The starting design was a 64-residue minibinder against an acetyltransferase, N-acetylglutamate synthase from unclassified Paracoccaceae (possibly just one domain). It sat with its second and third helices against the target's L148 to D151 stretch. Its tail reached further, putting F60 against target R162 and R164, and Y61 against target Y82 and Y89. All structures and outcomes here were computed, not measured.

Target: MLQAGWIIRDLNDPDDRPALRDFYDRVQDYIILETGLAPSDKTIDELFQNAPPGGDPAECTRLGLFDDQGVIQGVCEQSFGYPNPDSSYLGLLILSPELRGSGYGPILLERMKNTAIEKNCSELFVAVLAPNTRGRAFWERMGFTYELSSDPITTGVATHVRHRLRLNLSAAKTP

Starting binder: MKVEISDNYTEDEYVEIAKILLKNKNYTDLYILIKKYKDKGKKIYKLYKKYGKKLSKELFYGPF

Backbone model:
Amino acid sequence: MLQAGWIIRDLNDPDDRPALRDFYDRVQDYIILETGLAPSDKTIDELFQNAPPGGDPAECTRLGLFDDQGVIQGVCEQSFGYPNPDSSYLGLLILSPELRGSGYGPILLERMKNTAIEKNCSELFVAVLAPNTRGRAFWERMGFTYELSSDPITTGVATHVRHRLRLNLSAAKTP
Amino acid sequence: MKVEISDNYTEDEYVEIAKILLKNKNYTDLYILIKKYKDKGKKIYKLYKKYGKKLSKELFYGPF
Repeated sequence: MLQAGWIIRDLNDPDDRPALRDFYDRVQDYIILETGLAPSDKTIDELFQNAPPGGDPAECTRLGLFDDQGVIQGVCEQSFGYPNPDSSYLGLLILSPELRGSGYGPILLERMKNTAIEKNCSELFVAVLAPNTRGRAFWERMGFTYELSSDPITTGVATHVRHRLRLNLSAAKTP
Repeated sequence: MKVEISDNYTEDEYVEIAKILLKNKNYTDLYILIKKYKDKGKKIYKLYKKYGKKLSKELFYGPF
């Protein structure tokens, strides 16, 4: 259950762009880990414009966790039909540093799991950067299991192996 | 359903499996196959060089 006055809602460009700039500045350690570069408006452009291969950005959901003062404290991105037709894929789950370990990660994940179940997905997927051991531990605690690893991938000026993990949703589904 | 691939096929058999996986758009199993067996010969290594980087990018969408 969210704290009083906190909401989860769809992110909108350009209306939420100033709040997203503030959020990405507060989580810039993750952006620098991923890309080797400070966040910029390009980071926000990509949040709204990217989709998995063959996907449509309009079919992705992008959620913001807003506190009671309207400050963004978390951002999620979720896709459907990727990597397989019956899959959902979590492209992003980032919380402000103050909320890490607070129980909001599981709350946002549960929301995204429920959306995938409603869309008749049988599996949920994530990818985590190899050096992001804290993120991997979170996903594994939530029941995700390792599937495969990439070759090194360069994003910006940083190069990382990524690990893809999956979670079976079939036990909760009915015909 | 995951297909179990034997370590005992010839290079030409791995190449034929790779072509079937590509035709069927089974990109995850294709990537696993060509990455695992890239050192079995020049033909399979060529497939890895042709598709490996692209598949790494496409199969590991985000974080962004």

## Round 1

Y48H, K57T and L59A changed the binder's third helix. Y48 had hydrogen-bonded to target D151, L59's backbone to target Y82 and R164, and K57 had no steady contact. The set was predicted to be strongly affinity-reducing. No reliable pose remained, perhaps because histidine could not match tyrosine's reach.

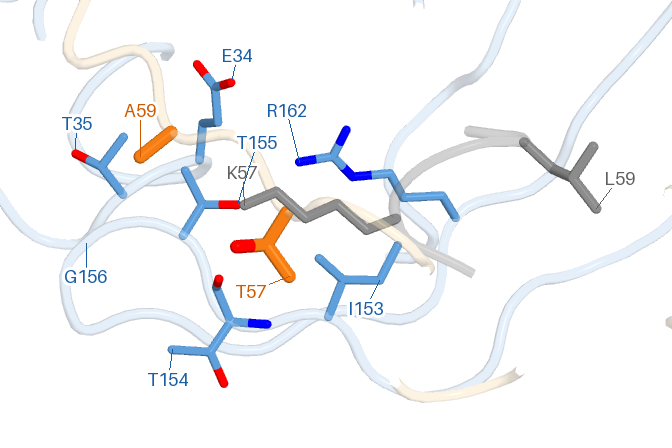
L59A and K57T overlaid on the earlier pose near target I153 and R162, with old side chains gray, new ones orange and target residues blue. Here and below, any dashes link polar atoms that lie close in one sampled model; the description keeps to bonds found in a majority of the models.

## Round 2

Y48F, L59M, Y61N and F64L came together. Y48 and L59 had bonded as above, Y61 had packed around target P52, Y82 and Y89, and F64 had only grazed the target. This variant was a drop, with far weaker predicted binding. It had no dependable pose, possibly from losing Y61's ring and Y48's hydroxyl.

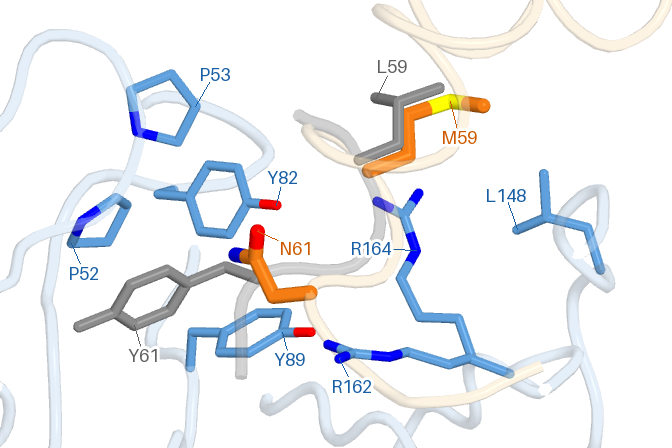
Y61N and L59M overlaid on the earlier pose, with target P52, Y82 and Y89.

## Round 3

K2W and E11D changed the binder's N-terminal loop and first helix, where neither residue had steadily touched the target. The modelled interface was plausibly more stable, and both mutations were carried forward. Neither new side chain made a steady contact, so the contacts did not explain the gain.

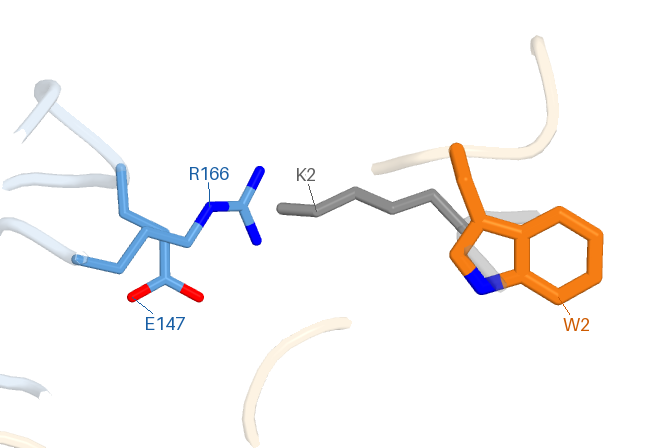
K2W, with target E147 and R166.

## Round 4

Next were T28M, Y31N, G62Y and F64K. T28 had hydrogen-bonded to target R164, Y31 to D151 and G62's backbone to R162, while F64 now lay against target L47 and G91. Relative to the best design so far, this was predicted to be a far poorer binder. Its placement was uncertain, plausibly because both helix and tail were disturbed.

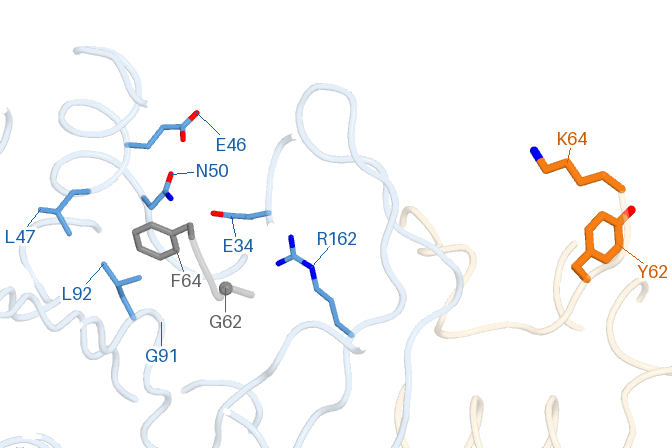
F64K and G62Y overlaid on the earlier pose, with target L47, G91 and R162.

## Round 5

G52N, Y61F, P63A and F64S mostly concerned the tail. G52 had brushed target D151, Y61 had hydrogen-bonded to target E77, P63 had packed on target A127 to L129, and F64 on L47. Together they tended to worsen predicted binding greatly. No clear pose emerged, perhaps reflecting a floppier tail with less packing surface.

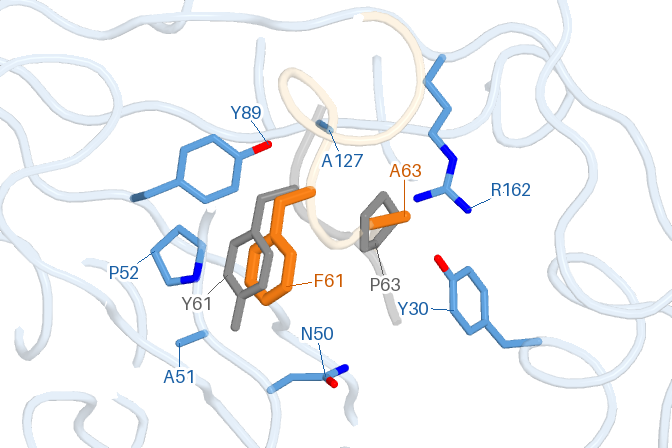
Y61F and P63A, with target Y89, A127 and R162.

## Round 6

Y48R, E58R, Y61L and F64N replaced residues that had touched target D151, P53, Y89 and L47, respectively. Following these mutations, predicted binding was sharply reduced. The model could not place the binder reliably, and removing three aromatic rings may have cost too much.

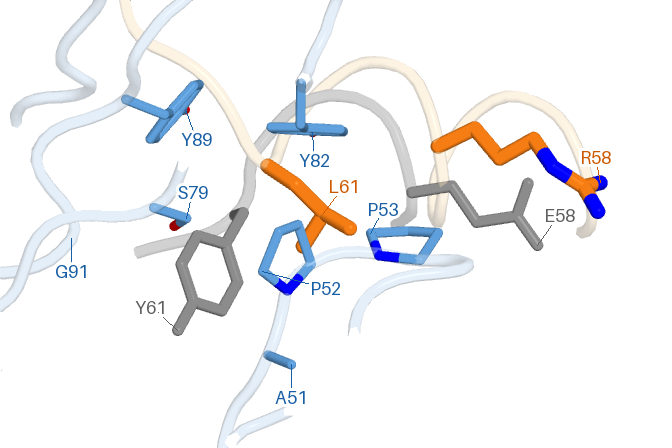
Y61L and E58R overlaid on the earlier pose, with target P53, Y82 and Y89.

## Round 7

I32F, Y48N, G52D and F60A were combined. I32 had packed on target L148, Y48 and G52 had met D151, and F60 had lain against target L148 to S150, R162 and R164. The prediction was strongly affinity-reducing. With no trustworthy pose, the suspects included a gap left by F60 and a new negative charge near target D151.

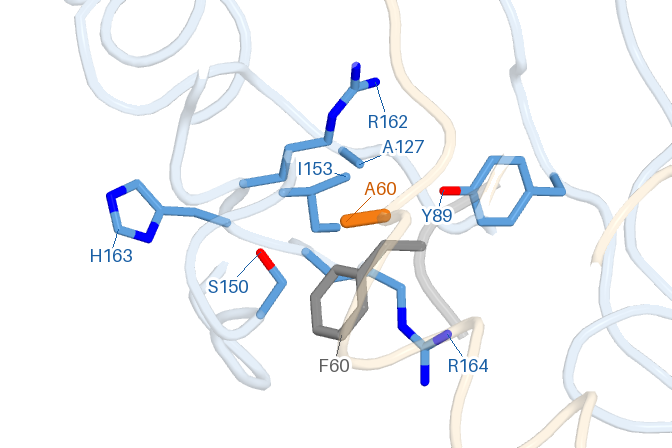
F60A, with target S150, R162 and R164.

## Round 8

This round tried V3I, T28D, S56A and P63A. V3 had no steady contact, T28 had bonded to target R164, S56 to target D151's backbone, and P63 had packed on target L129. It was a drop, predicted to bind far worse. The pose was unresolved, possibly through losing serine's hydroxyl and proline's ring.

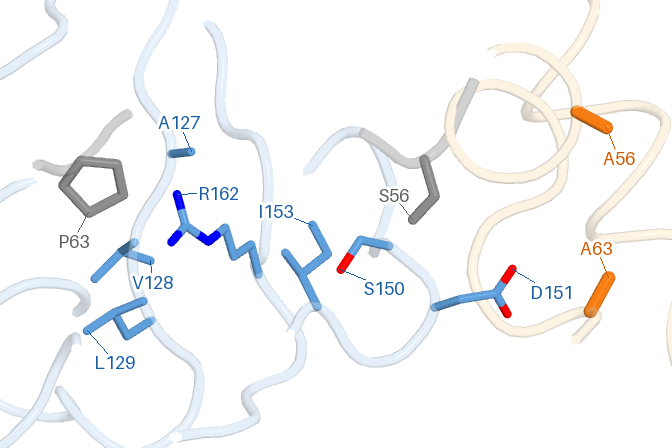
P63A and S56A overlaid on the earlier pose, with target L129, D151 and R162.

## Round 9

D11E and K19E changed first-helix residues without steady contacts, while G62L and P63A changed two whose backbones had bonded to target R162. The modelled interface was plausibly much less stable. No convincing pose survived, and the tail mutations seemed the likelier cause, since they sat at the interface.

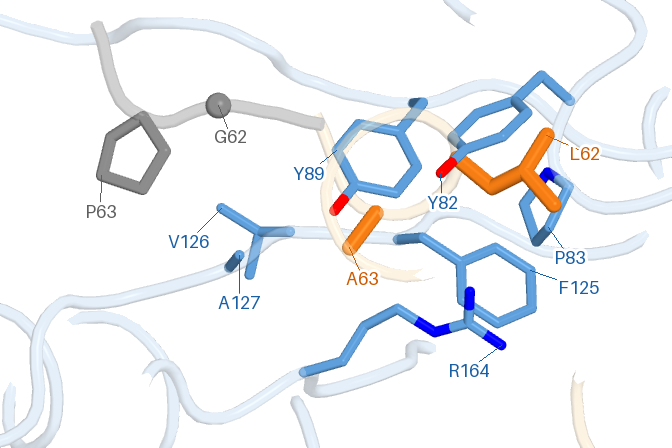
P63A and G62L overlaid on the earlier pose, with target Y89, A127 and R164.

## Round 10

K35L, P63V and F64I introduced aliphatic side chains. K35 had formed a salt bridge with target D151 and bonded to the S149 and S150 backbone, while P63 and F64 had packed on target L129 and L47. Against the best design so far, this made a far poorer predicted binder. It found no secure pose, and leucine could not have supplied lysine's hydrogen bonds.

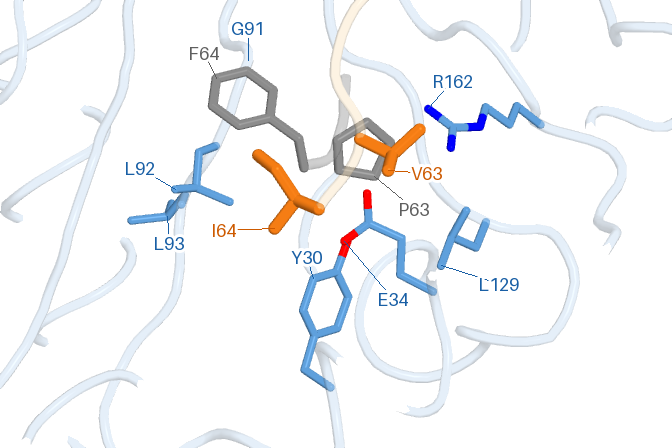
F64I and P63V overlaid on the earlier pose, with target G91, L92 and L129.

## Round 11

Y31W, I32Q, Y48F and E58P all fell in helices. Y31 and Y48 had bonded to target D151, I32 had packed on L148, and E58 on target P53. The combination tended to worsen modelled binding severely. Its pose was unreliable, perhaps because both tyrosine hydroxyls were gone or proline distorted the helix.

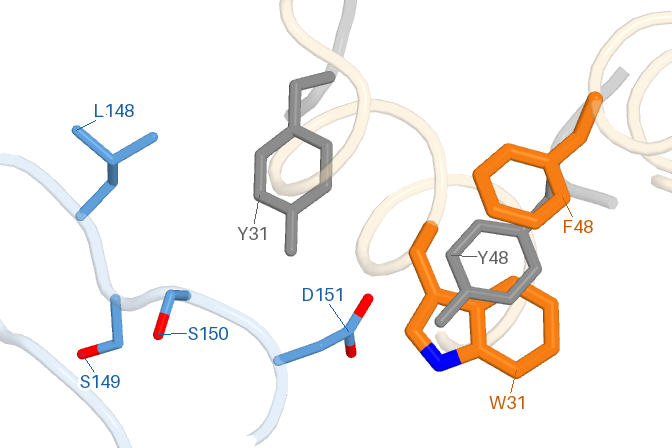
Y31W and Y48F overlaid on the earlier pose, with target L148, S150 and D151.

## Round 12

F60Y, Y61W and F64H swapped one ring for another at residues that had packed on target R164, Y89 and L47, respectively. Afterwards, predicted binding was greatly reduced. No firm pose was found, suggesting that shape mattered beyond simply being aromatic.

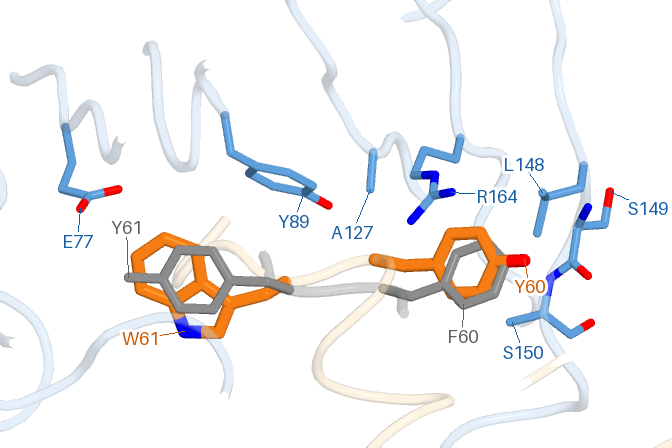
Y61W and F60Y, with target E77, Y89 and R164.

## Round 13

E58Q, G62K and F64A came next. E58 had packed on target P53, G62's backbone had bonded to R162, and F64 had bonded backbone to backbone with G91. The set was predicted to be affinity-enhancing and was carried forward.

Q58 kept the old contacts. K62 packed on target G91 and bonded through its backbone to Y89, while A64 packed on target L92 and paired with A127's backbone. Y61 lost target N50 and E77 but gained P53 and bonds to A51 and R162, and K35 lost its salt bridge. A smaller last residue may have let the tail reseat, though no mutation was tested alone.

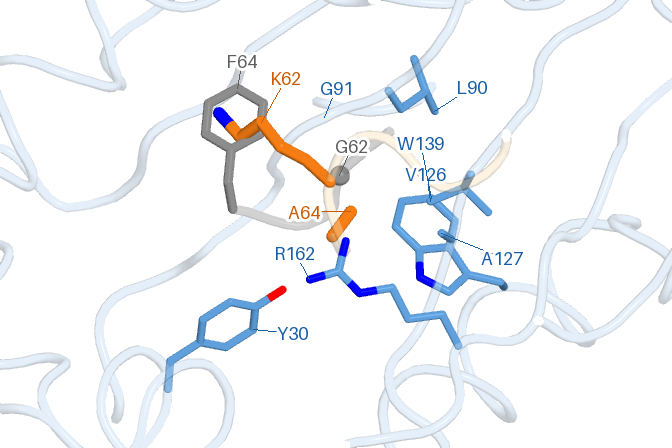
F64A and G62K, with the old binder overlaid on the new pose beside target G91, A127 and R162.

## Round 14

K35I, Y48W and A64E replaced residues that had hydrogen-bonded to target S149 and S150, D151, and A127, respectively. This variant was a drop, with much weaker binding predicted. It lacked a credible pose, possibly because polar contacts were lost and glutamate suited the spot beside target L92 poorly.

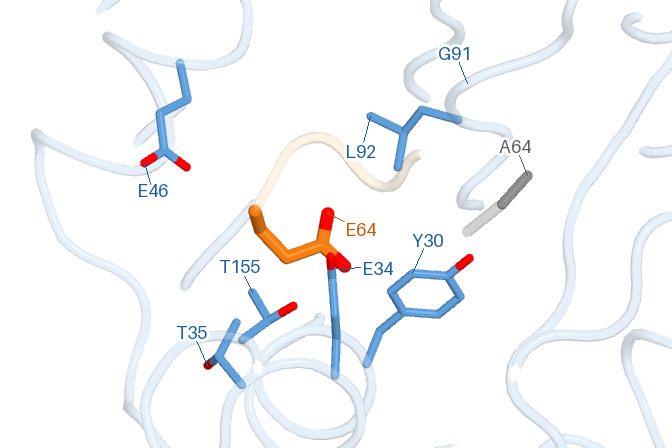
A64E overlaid on the earlier pose, with target E34, G91 and L92.

## Round 15

W2K, E13Q, L30A and K53M changed binder residues with no steady target contact, the first undoing K2W. The interface was plausibly more stable in the model, and all four were carried forward. M53 only brushed target D151, P152 and I153, and Y61 regained target N50. These small changes did not clearly explain the gain.

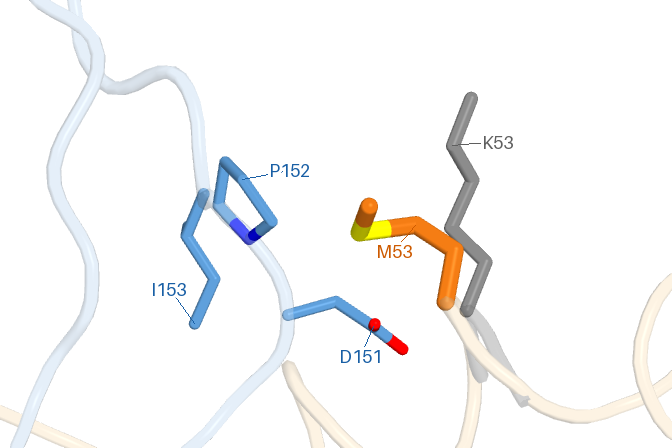
K53M, with target D151, P152 and I153.

## Round 16

K57W, P63H and A64S followed. K57 had grazed target I153, P63 had packed on target E34, L129 and R162, and A64 on L92. Compared with the best design so far, this was a poorer predicted binder and was not kept.

Yet W57 packed on target I153, H63 hydrogen-bonded to E34, and S64 bonded to the target backbone from L90 to L93. Position 63's packing on target R162 and Y61's bond to it disappeared. Those losses, or the cost of burying polar groups, may have outweighed the additions.

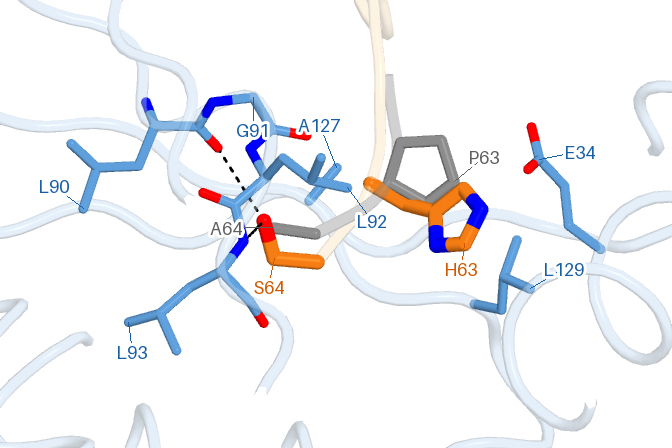
A64S and P63H, with target E34, L92 and A127.

## Round 17

Y31N, M53F and A64P were tried together. Y31 had packed on target L148 and S150 and bonded to D151, M53 had brushed I153, and A64 had paired with A127's backbone. They tended to worsen predicted binding greatly. No reliable pose remained, perhaps because asparagine lacks tyrosine's ring and proline lacks a backbone NH.

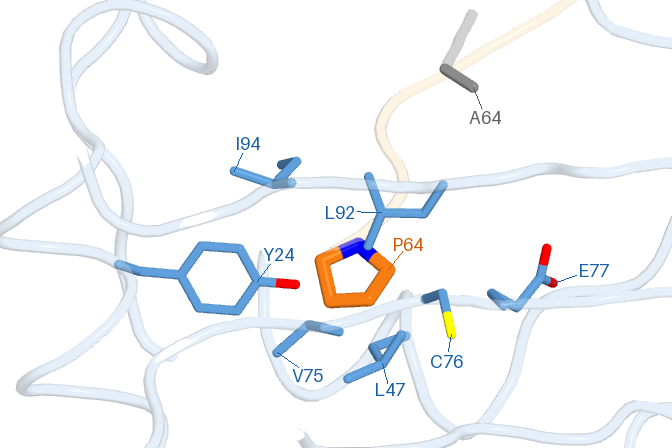
A64P overlaid on the earlier pose, with target L47, E77 and L92.

## What this target wants

The overall best came from round 15 and differed from the start by E11D, E13Q, L30A, K53M, E58Q, G62K and F64A. It was predicted to bind far better, with a confidently modelled interface.

Final binder: MKVEISDNYTDDQYVEIAKILLKNKNYTDAYILIKKYKDKGKKIYKLYKKYGMKLSKQLFYKPA

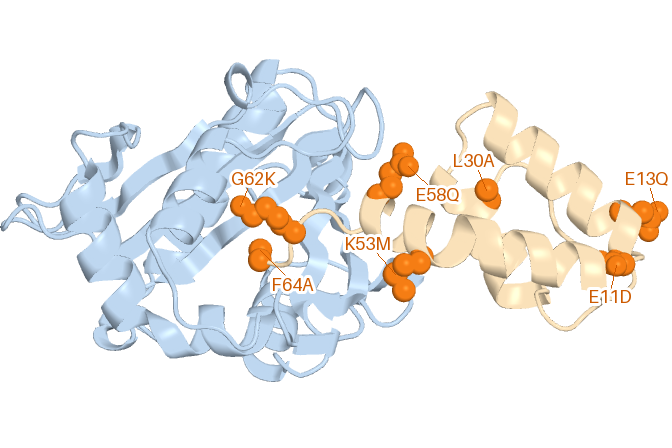
The final complex, with the target pale blue, the binder pale orange and side chains that differ from the start as orange spheres.

The predictions favored hydrogen-bond donors around target S149 to D151, supplied by binder Y31, K35, Y48 and S56. Beside them, hydrophobic I32 covered target L148, and T28 bonded to target R164.

In the tail, they favored phenylalanine at 60 against target R162 and R164, tyrosine at 61 among target P52, Y82 and Y89, and proline at 63 against target L129. Backbone bonds from Q58, L59, K62 and a small A64 completed the grip.

They argued against replacing Y31, Y48, F60, Y61 or P63, even with similar residues, and against adding hydrogen bonds for their own sake. Every variant carried several mutations, so these single-position preferences remain inferences.